The target was the Pa-i galactophilic lectin-like protein from Actinomycetes.

Target sequence: MGGPIVVTVPATAGDGVKTGVTVQSGDVFTVSGSGSAGFGGTRMTYPDGTTYTDGRYSGAYVPAGLALDGVPAGMLIARIGSGPWLAVGSRQTFQAHQTGEVTVAYNDKPSAYRDNSGEYSAMVENRGGTR

Starting minibinder sequence: SPDFVHLVIQLALNLGDYKAAKRLFDKFRKLSPEKIDKMLEKVEKKFGEELFNKKNLPNPEDLSKEEKKKIVKFVLSLQ

Modelled complex:
């Protein structure tokens, strides 16, 4: 496959960002993220789901009803086609269980994206079907 | 340091151990920056030069699954 693709992932993008990278079932692909964003107040989030307030670590916010439940708001997440969201963090390698375009997103409640700020830079690289 | 927190959280996520990741989030929330730096010193001593070269934190991609597990488990065991 071609080289890595980099996209901007605004924290306000509730449907995420389509990367233009299509994977086929069995392909190995890597997603990574950098940058900082926010879901309210003076808090900053990072792709690994950590939150900082005024430069100090303040934990992780894990409410119910997130696009991907059970991991923090602000975590970088990804999905293939219309499949389930997957936890990326700052970097994760997946083997595709289905064929489709990779979408990346800022994890938040569907109703909460409007008030978010900032963006991540996400890199996606399809390495093909060989493990 | 912030980089240490990011590293350990990412190791737990790489393992798919979201329960451990949540415990790490909660643990780091309760610690002062000074205590987090002291924890890093303990991790450096425990895992030595093999993993913590030139004051740099290891790249998660260079760590085996077992090394990731050992680091996460050790950090969770610390005060």
């Amino acid at each position: 496959m071609g080289g890595p693709i980099v996209v901007t992932v605004p924290a306000t993008a509730g449907d995420g960002v389509k990367t233009g990278v299509t994977v086929q079932s069995g392909d190995v692909f890597t997603v990574s993220g950098s940058g900082s964003a926010g879901f309210g107040g003076t808090r900053m989030t990072y792709p690994d789901g950590t939150t900082y307030t005024d430069g100090r670590y303040s934990g992780a916010y894990v409410p119910a009803g997130l696009a991907l439940d059970g991991v923090p708001a602000g975590m970088l997440i990804a999905r293939i086609g219309s499949g389930p969201w997957l936890a990326v963090g700052s970097r994760q390698t997946f083997q595709a269980h289905q064929t489709g375009e990779v979408t990346v997103a800022y994890n938040d409640k569907p109703s909460a994206y409007r008030d978010n700020s900032g963006e991540y830079s996400a890199m996606v690289e399809n390495r093909g079907g060989t493990r | 340091s912030p980089d240490f927190v990011h590293l350990v959280i990412q190791l737990a996520l790489n393992l798919g151990d979201y329960k451990a990741a949540k415990r790490l989030f909660d643990k780091f929330r309760k610690l002062s920056p000074e205590k987090i730096d002291k924890m890093l010193e303990k991790v450096e001593k425990k895992f030595g030069e093999e993993l913590f070269n030139k004051k740099n934190l290891p790249n998660p991609e260079d760590l085996s699954k077992e090394e990731k597990k050992k680091i996460v488990k050790f950090v969770l065991s610390l005060q």

All structures and outcomes described here were predicted by computation, and none was measured.

## Trial 1: I9K

Binder I9, in helix 1, became lysine. Its contacts were unknown because the starting design had no reliably modelled position on the target. The predicted effect was negative, and I9 was kept. The variant could not be placed either, leaving no structural explanation.

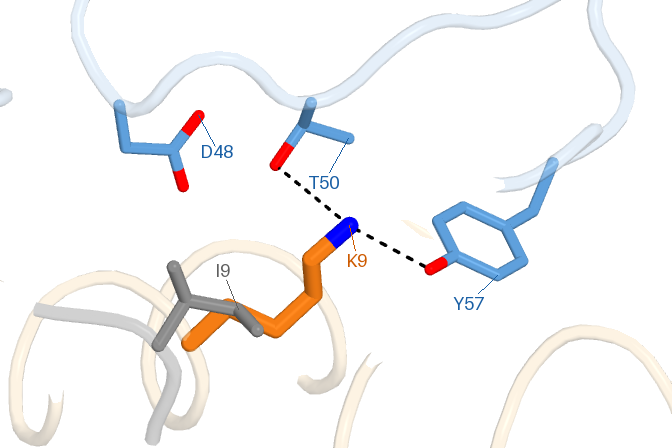
I9K, with the old side chain gray, the new one orange, and target D48, T50 and Y57 blue. The close-ups each come from a single predicted structure, whose polar contacts are dashed; the discussion ignores those that don't recur across predictions.

## Trial 2: R29E

This substitution reversed the charge of binder R29 in helix 2, whose contacts were likewise unknown. Predicted binding improved, and the variant became the working design. A defined binding arrangement emerged, with E29 against target S58 and G59. Neither is charged, so these contacts did not explain the gain.

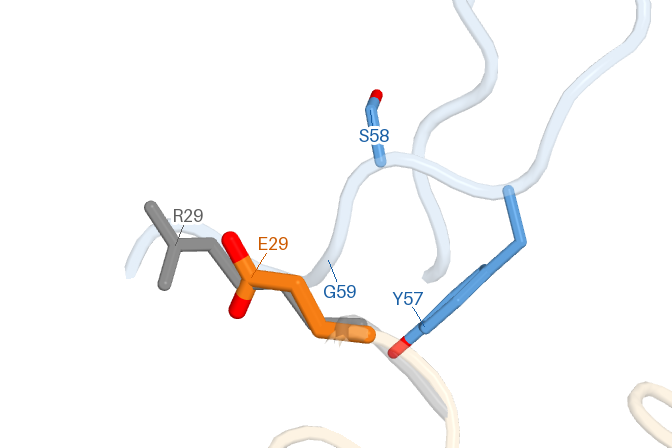
R29E with target Y57, S58 and G59.

## Trial 3: F25A

Alanine replaced binder F25 in helix 2, which touched target G49, T50, A60 and P72 and made a backbone hydrogen bond to Y57. Predicted affinity decreased sharply, so F25 stayed. The binder lost its reliable placement, suggesting that this version depended on the ring's packing.

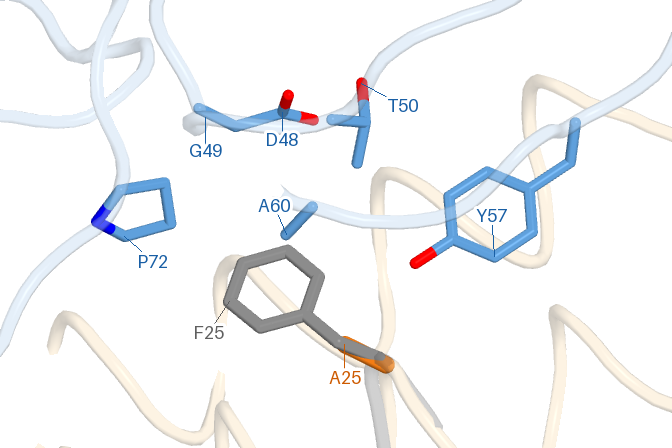
F25A laid onto the earlier design's pose, with target D48, G49, T50, Y57, A60 and P72.

## Trial 4: L13I

Binder L13 in helix 1 lay against target D48 and M75, with a backbone hydrogen bond to Q92. Its isoleucine replacement outperformed it in silico and was carried forward.

I13 kept that packing and added target G89, but lost the hydrogen bond. Binder Q10 gained a hydrogen bond to the target's V88 backbone, and binder H6 shifted from target Y52 to T50. Binder P2 and P33 lost contact with target Y52 and R56, respectively. Branching closer to the backbone may have seated the helix better.

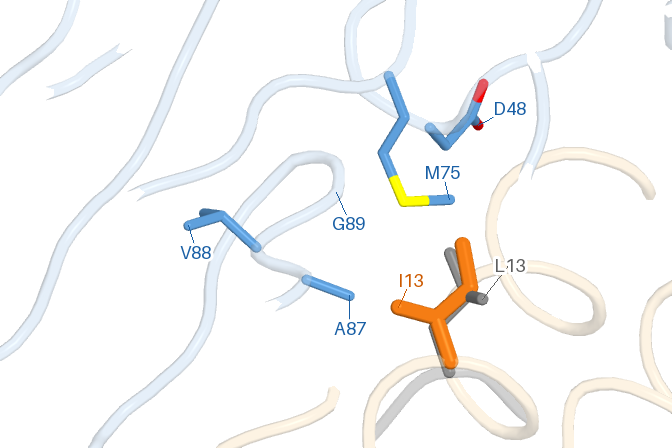
L13I with target D48, M75, V88 and G89.

## Trial 5: A21L

Leucine replaced binder A21, a helix 2 residue without consistent target contacts. Predicted affinity increased, and L21 joined the working design. It only grazed target P72 and M75, while binder F25 gained packing against target Y57 and binder H6 returned from target T50 to Y52. The benefit may have come from these adjustments as well as the added hydrophobic bulk.

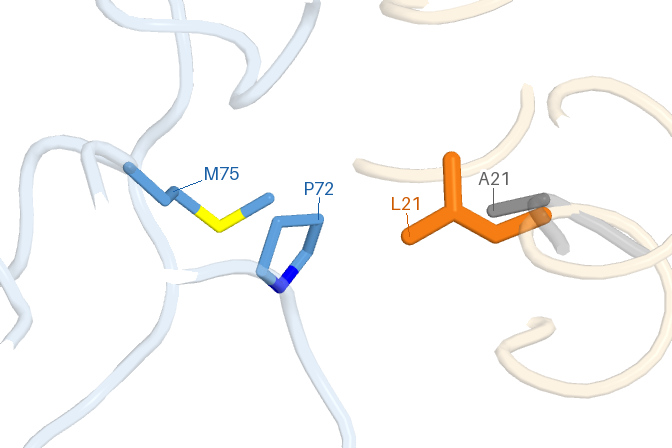
A21L with target P72 and M75.

## Trial 6: N14D

Binder N14 in helix 1 hydrogen-bonded to target Q92 and the backbone of R91. Changing it to aspartate was predicted to impair binding greatly, so N14 remained. D14 kept only the Q92 bond, and binder I13 and Y18 lost contact with target G89 and A87, respectively. Asparagine probably donated a hydrogen bond to the backbone carbonyl, which a carboxylate cannot do.

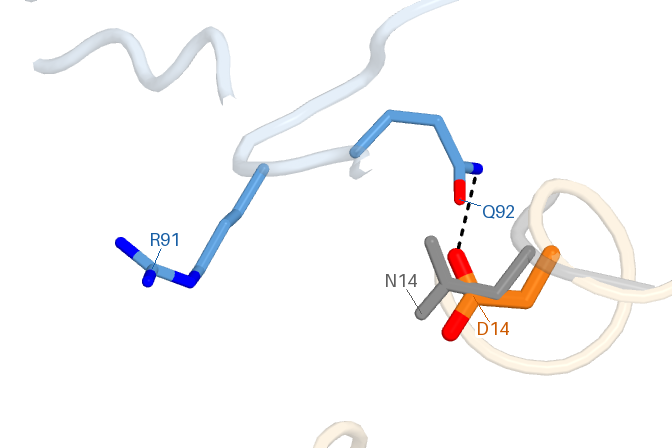
N14D with target R91 and Q92.

## Trial 7: Q10D

Aspartate replaced binder Q10 in helix 1. The glutamine had rested against target G89 and S90, hydrogen-bonding to S90 and the backbones of V88, S90 and R91. Predicted binding was reduced, and the substitution was dropped. D10 retained only the bonds to S90 and sat near target D48. Shorter reach and repulsion between the acids probably both contributed.

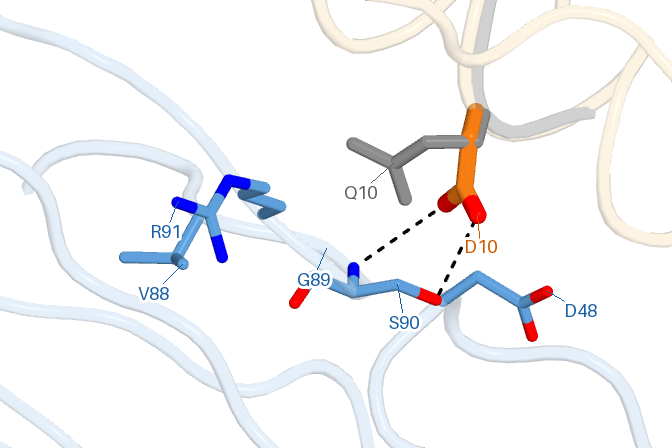
Q10D with target D48, V88, G89, S90 and R91.

## Trial 8: E29R

Binder E29, by then touching target Y57, S58 and G59, was reverted to arginine. Predicted binding was essentially unchanged, and E29 stayed. R29 touched only S58 and G59. Binder V5 lost its packing with target Y57, binder F25 lost its backbone bond to that residue, and binder H6 moved from target Y52 to T50. The substitutions adopted since trial 2 may have made position 29 less important.

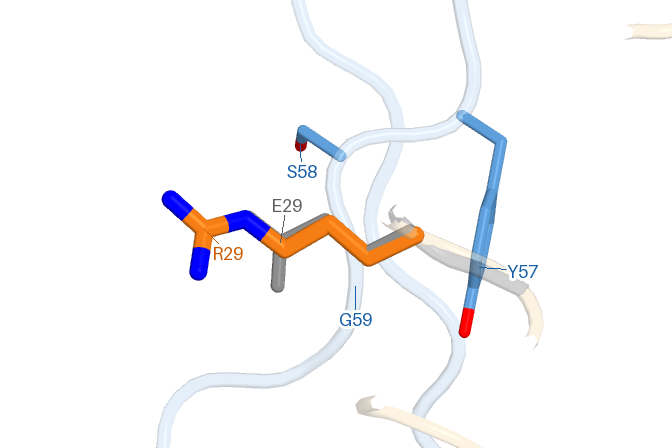
E29R with target Y57, S58 and G59.

## Trial 9: I9W

Tryptophan replaced binder I9, which in the working design sat against target D48 and T50. The predicted effect was strongly negative, and I9 was retained. No dependable complex emerged, perhaps because the large indole ring could not fit where isoleucine had.

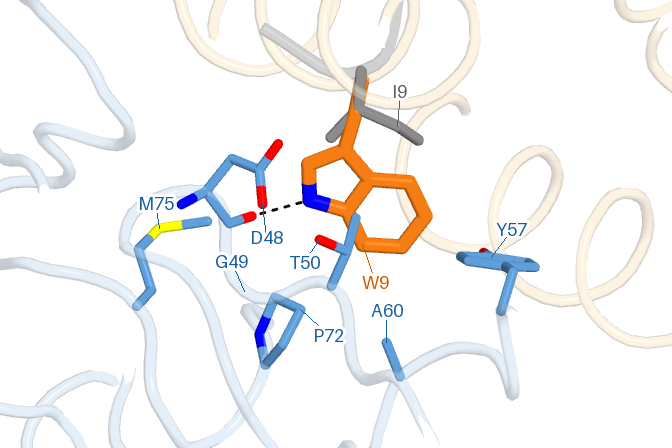
I9W with surrounding target residues, including D48, T50 and Y57.

## Trial 10: H6W

Binder H6 in helix 1 contacted target Y46 and Y52 and hydrogen-bonded to D48. With tryptophan there, the design underperformed badly in silico and was discarded. Its position on the target became uncertain. Histidine plausibly combined a compact ring with a hydrogen-bonding geometry that tryptophan could not reproduce.

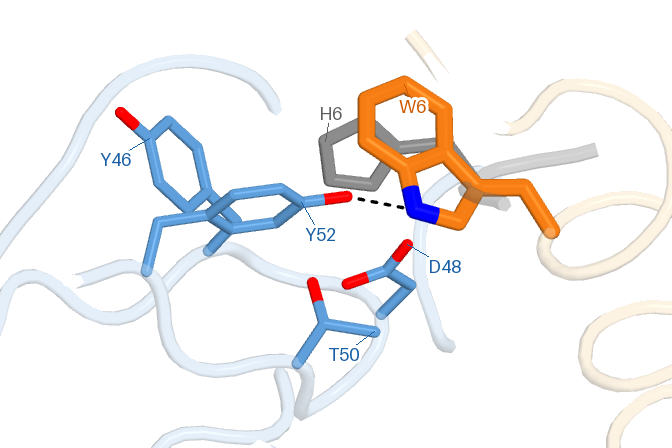
H6W with target Y46, D48, T50 and Y52.

## Trial 11: E29K

Lysine took the place of binder E29 beside target Y57, S58 and G59. The predicted effect was about neutral, and glutamate was kept. K29 preserved all these contacts, although binder H6 traded target Y52 for T50 and binder F25 stopped packing against target Y57. This uncharged patch apparently accepted long side chains of either charge.

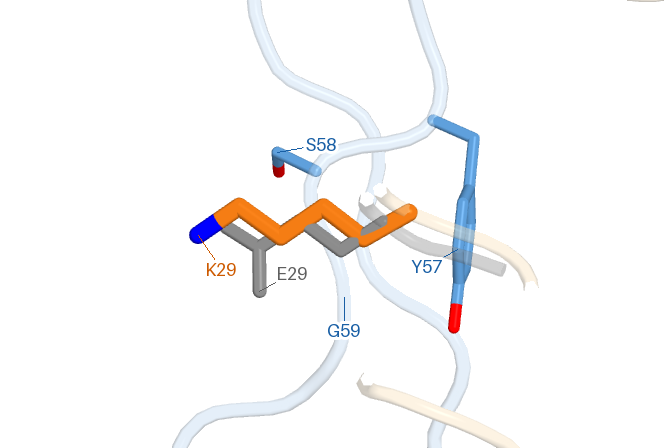
E29K with target Y57, S58 and G59.

## Trial 12: N14E

Binder N14, with its hydrogen bonds to target Q92 and the R91 backbone, became glutamate. Predicted affinity decreased steeply, and the working design stood. E14 merely brushed those residues, while binder Q10 lost its bond to the target's V88 backbone and its contact with G89. Both acids had fared poorly despite different lengths, supporting a need for a neutral hydrogen bond donor.

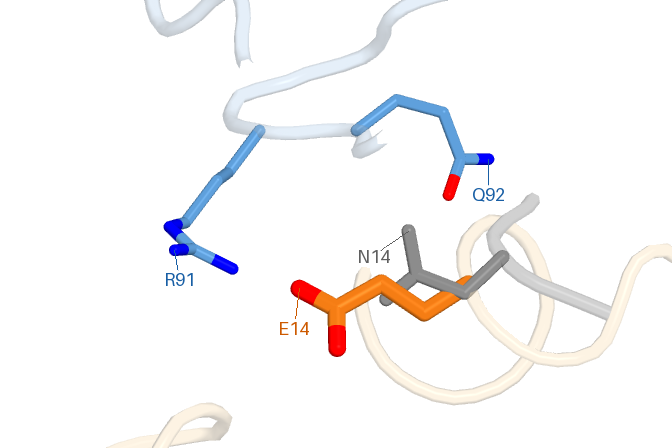
N14E with target R91 and Q92.

## Trial 13: F25A

Alanine again replaced binder F25, which now touched target G49, T50, Y57, A60 and P72 and made a backbone hydrogen bond to Y57. The predicted effect was positive, and A25 entered the working design.

A25 kept only the backbone bond, while binder L21 settled against target P72. The same substitution had been very damaging in trial 3, before L13I and A21L were present. L21 may have taken over some of the ring's packing, although the roles of those two substitutions were not separated. An outcome in one sequence background evidently did not settle the outcome in another.

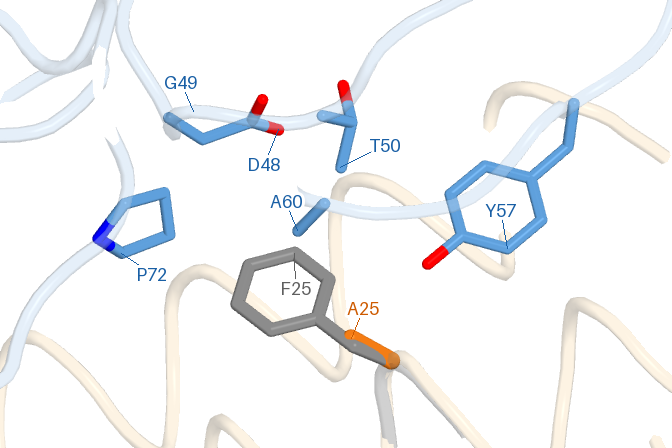
F25A with target G49, T50, Y57, A60 and P72.

## Trial 14: E61D

Binder loop residue E61 lay against target R91, formed a salt bridge with it and hydrogen-bonded to target T93. Shortening it to aspartate left predicted affinity about the same, and E61 stayed. D61 preserved both interactions with R91 but lost the T93 bond, which therefore seemed dispensable.

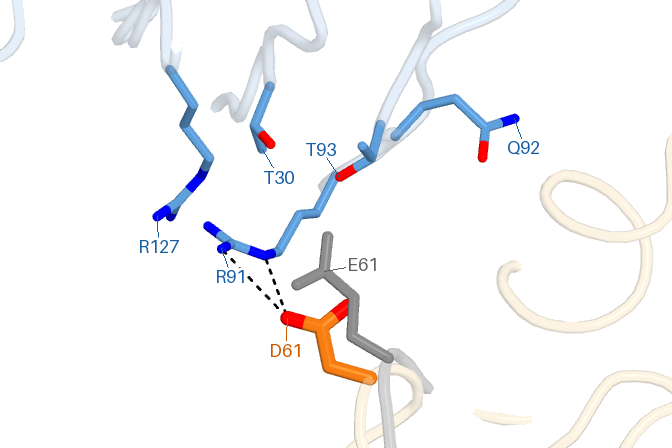
E61D with target T30, R91, Q92, T93 and R127.

## Trial 15: Q10Y

Tyrosine replaced binder Q10, which packed and hydrogen-bonded along the target segment from V88 to R91. Predicted binding was greatly reduced, so Q10 remained. The variant could not be positioned with confidence. A bulky, rigid ring was probably unable to match the flexible amide's hydrogen bonds.

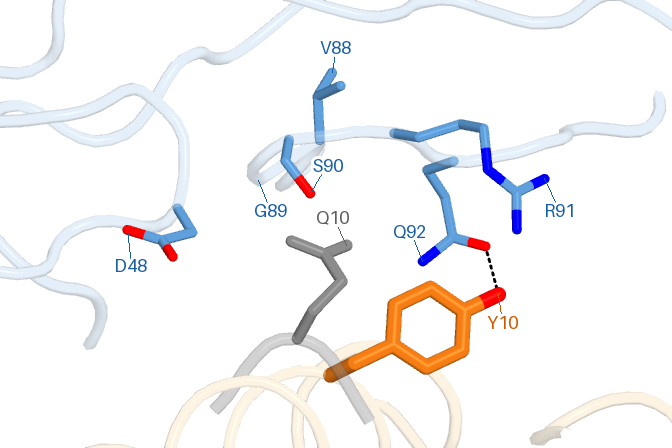
Q10Y with target D48 and V88 through Q92.

## Trial 16: K55D

Binder K55, a loop residue with no persistent target contact, became aspartate. Predicted binding was effectively unchanged, and K55 was kept. D55 also lacked a stable partner on the target, which likely explained the indifference to charge.

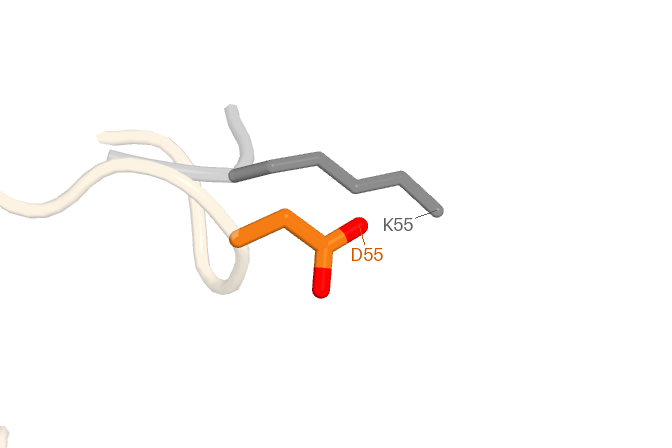
K55D, with no target residue near enough to be drawn.

## The final design

The best design came from trial 13 and carried L13I, A21L, F25A and R29E. It far outperformed the starting design in silico and had a confidently modelled interface.

Final sequence: SPDFVHLVIQLAINLGDYKALKRLADKFEKLSPEKIDKMLEKVEKKFGEELFNKKNLPNPEDLSKEEKKKIVKFVLSLQ

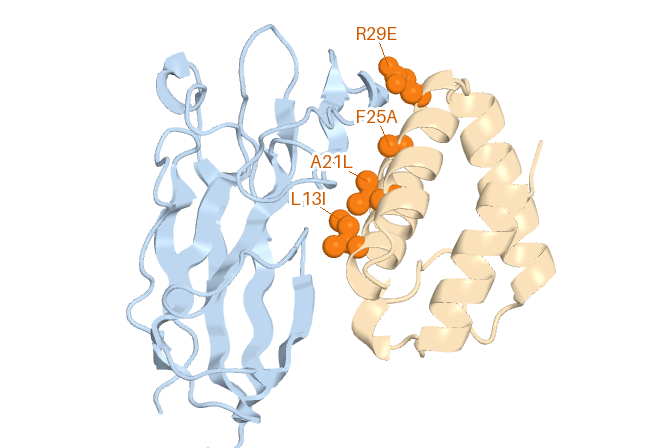
The final complex, with the target pale blue, the binder pale orange, and side chains that differ from the start as orange spheres.

The predictions favored an interface carried largely by binder helix 1. Its preferred polar residues were the neutral amides Q10 and N14, hydrogen-bonding along target V88 to Q92, and the compact ring of H6 beside target Y46, D48 and Y52. Medium-sized hydrophobic side chains suited binder positions 9 and 13, where isoleucines covered target D48, T50, M75 and G89.

In binder helix 2, the predictions favored leucine at 21 against target P72, and alanine at 25 only once I13 and L21 were present. Glutamate at 29 helped early, but arginine and lysine later did about as well. Either acid at binder position 61 paired with target R91. Binder P2, V5, Y18 and F28 added packing but were never varied.

The substitutions to avoid, according to the predictions, were acids at binder positions 10 and 14, tyrosine at 10, tryptophan at 6 or 9 and, on evidence from the starting design alone, lysine at 9.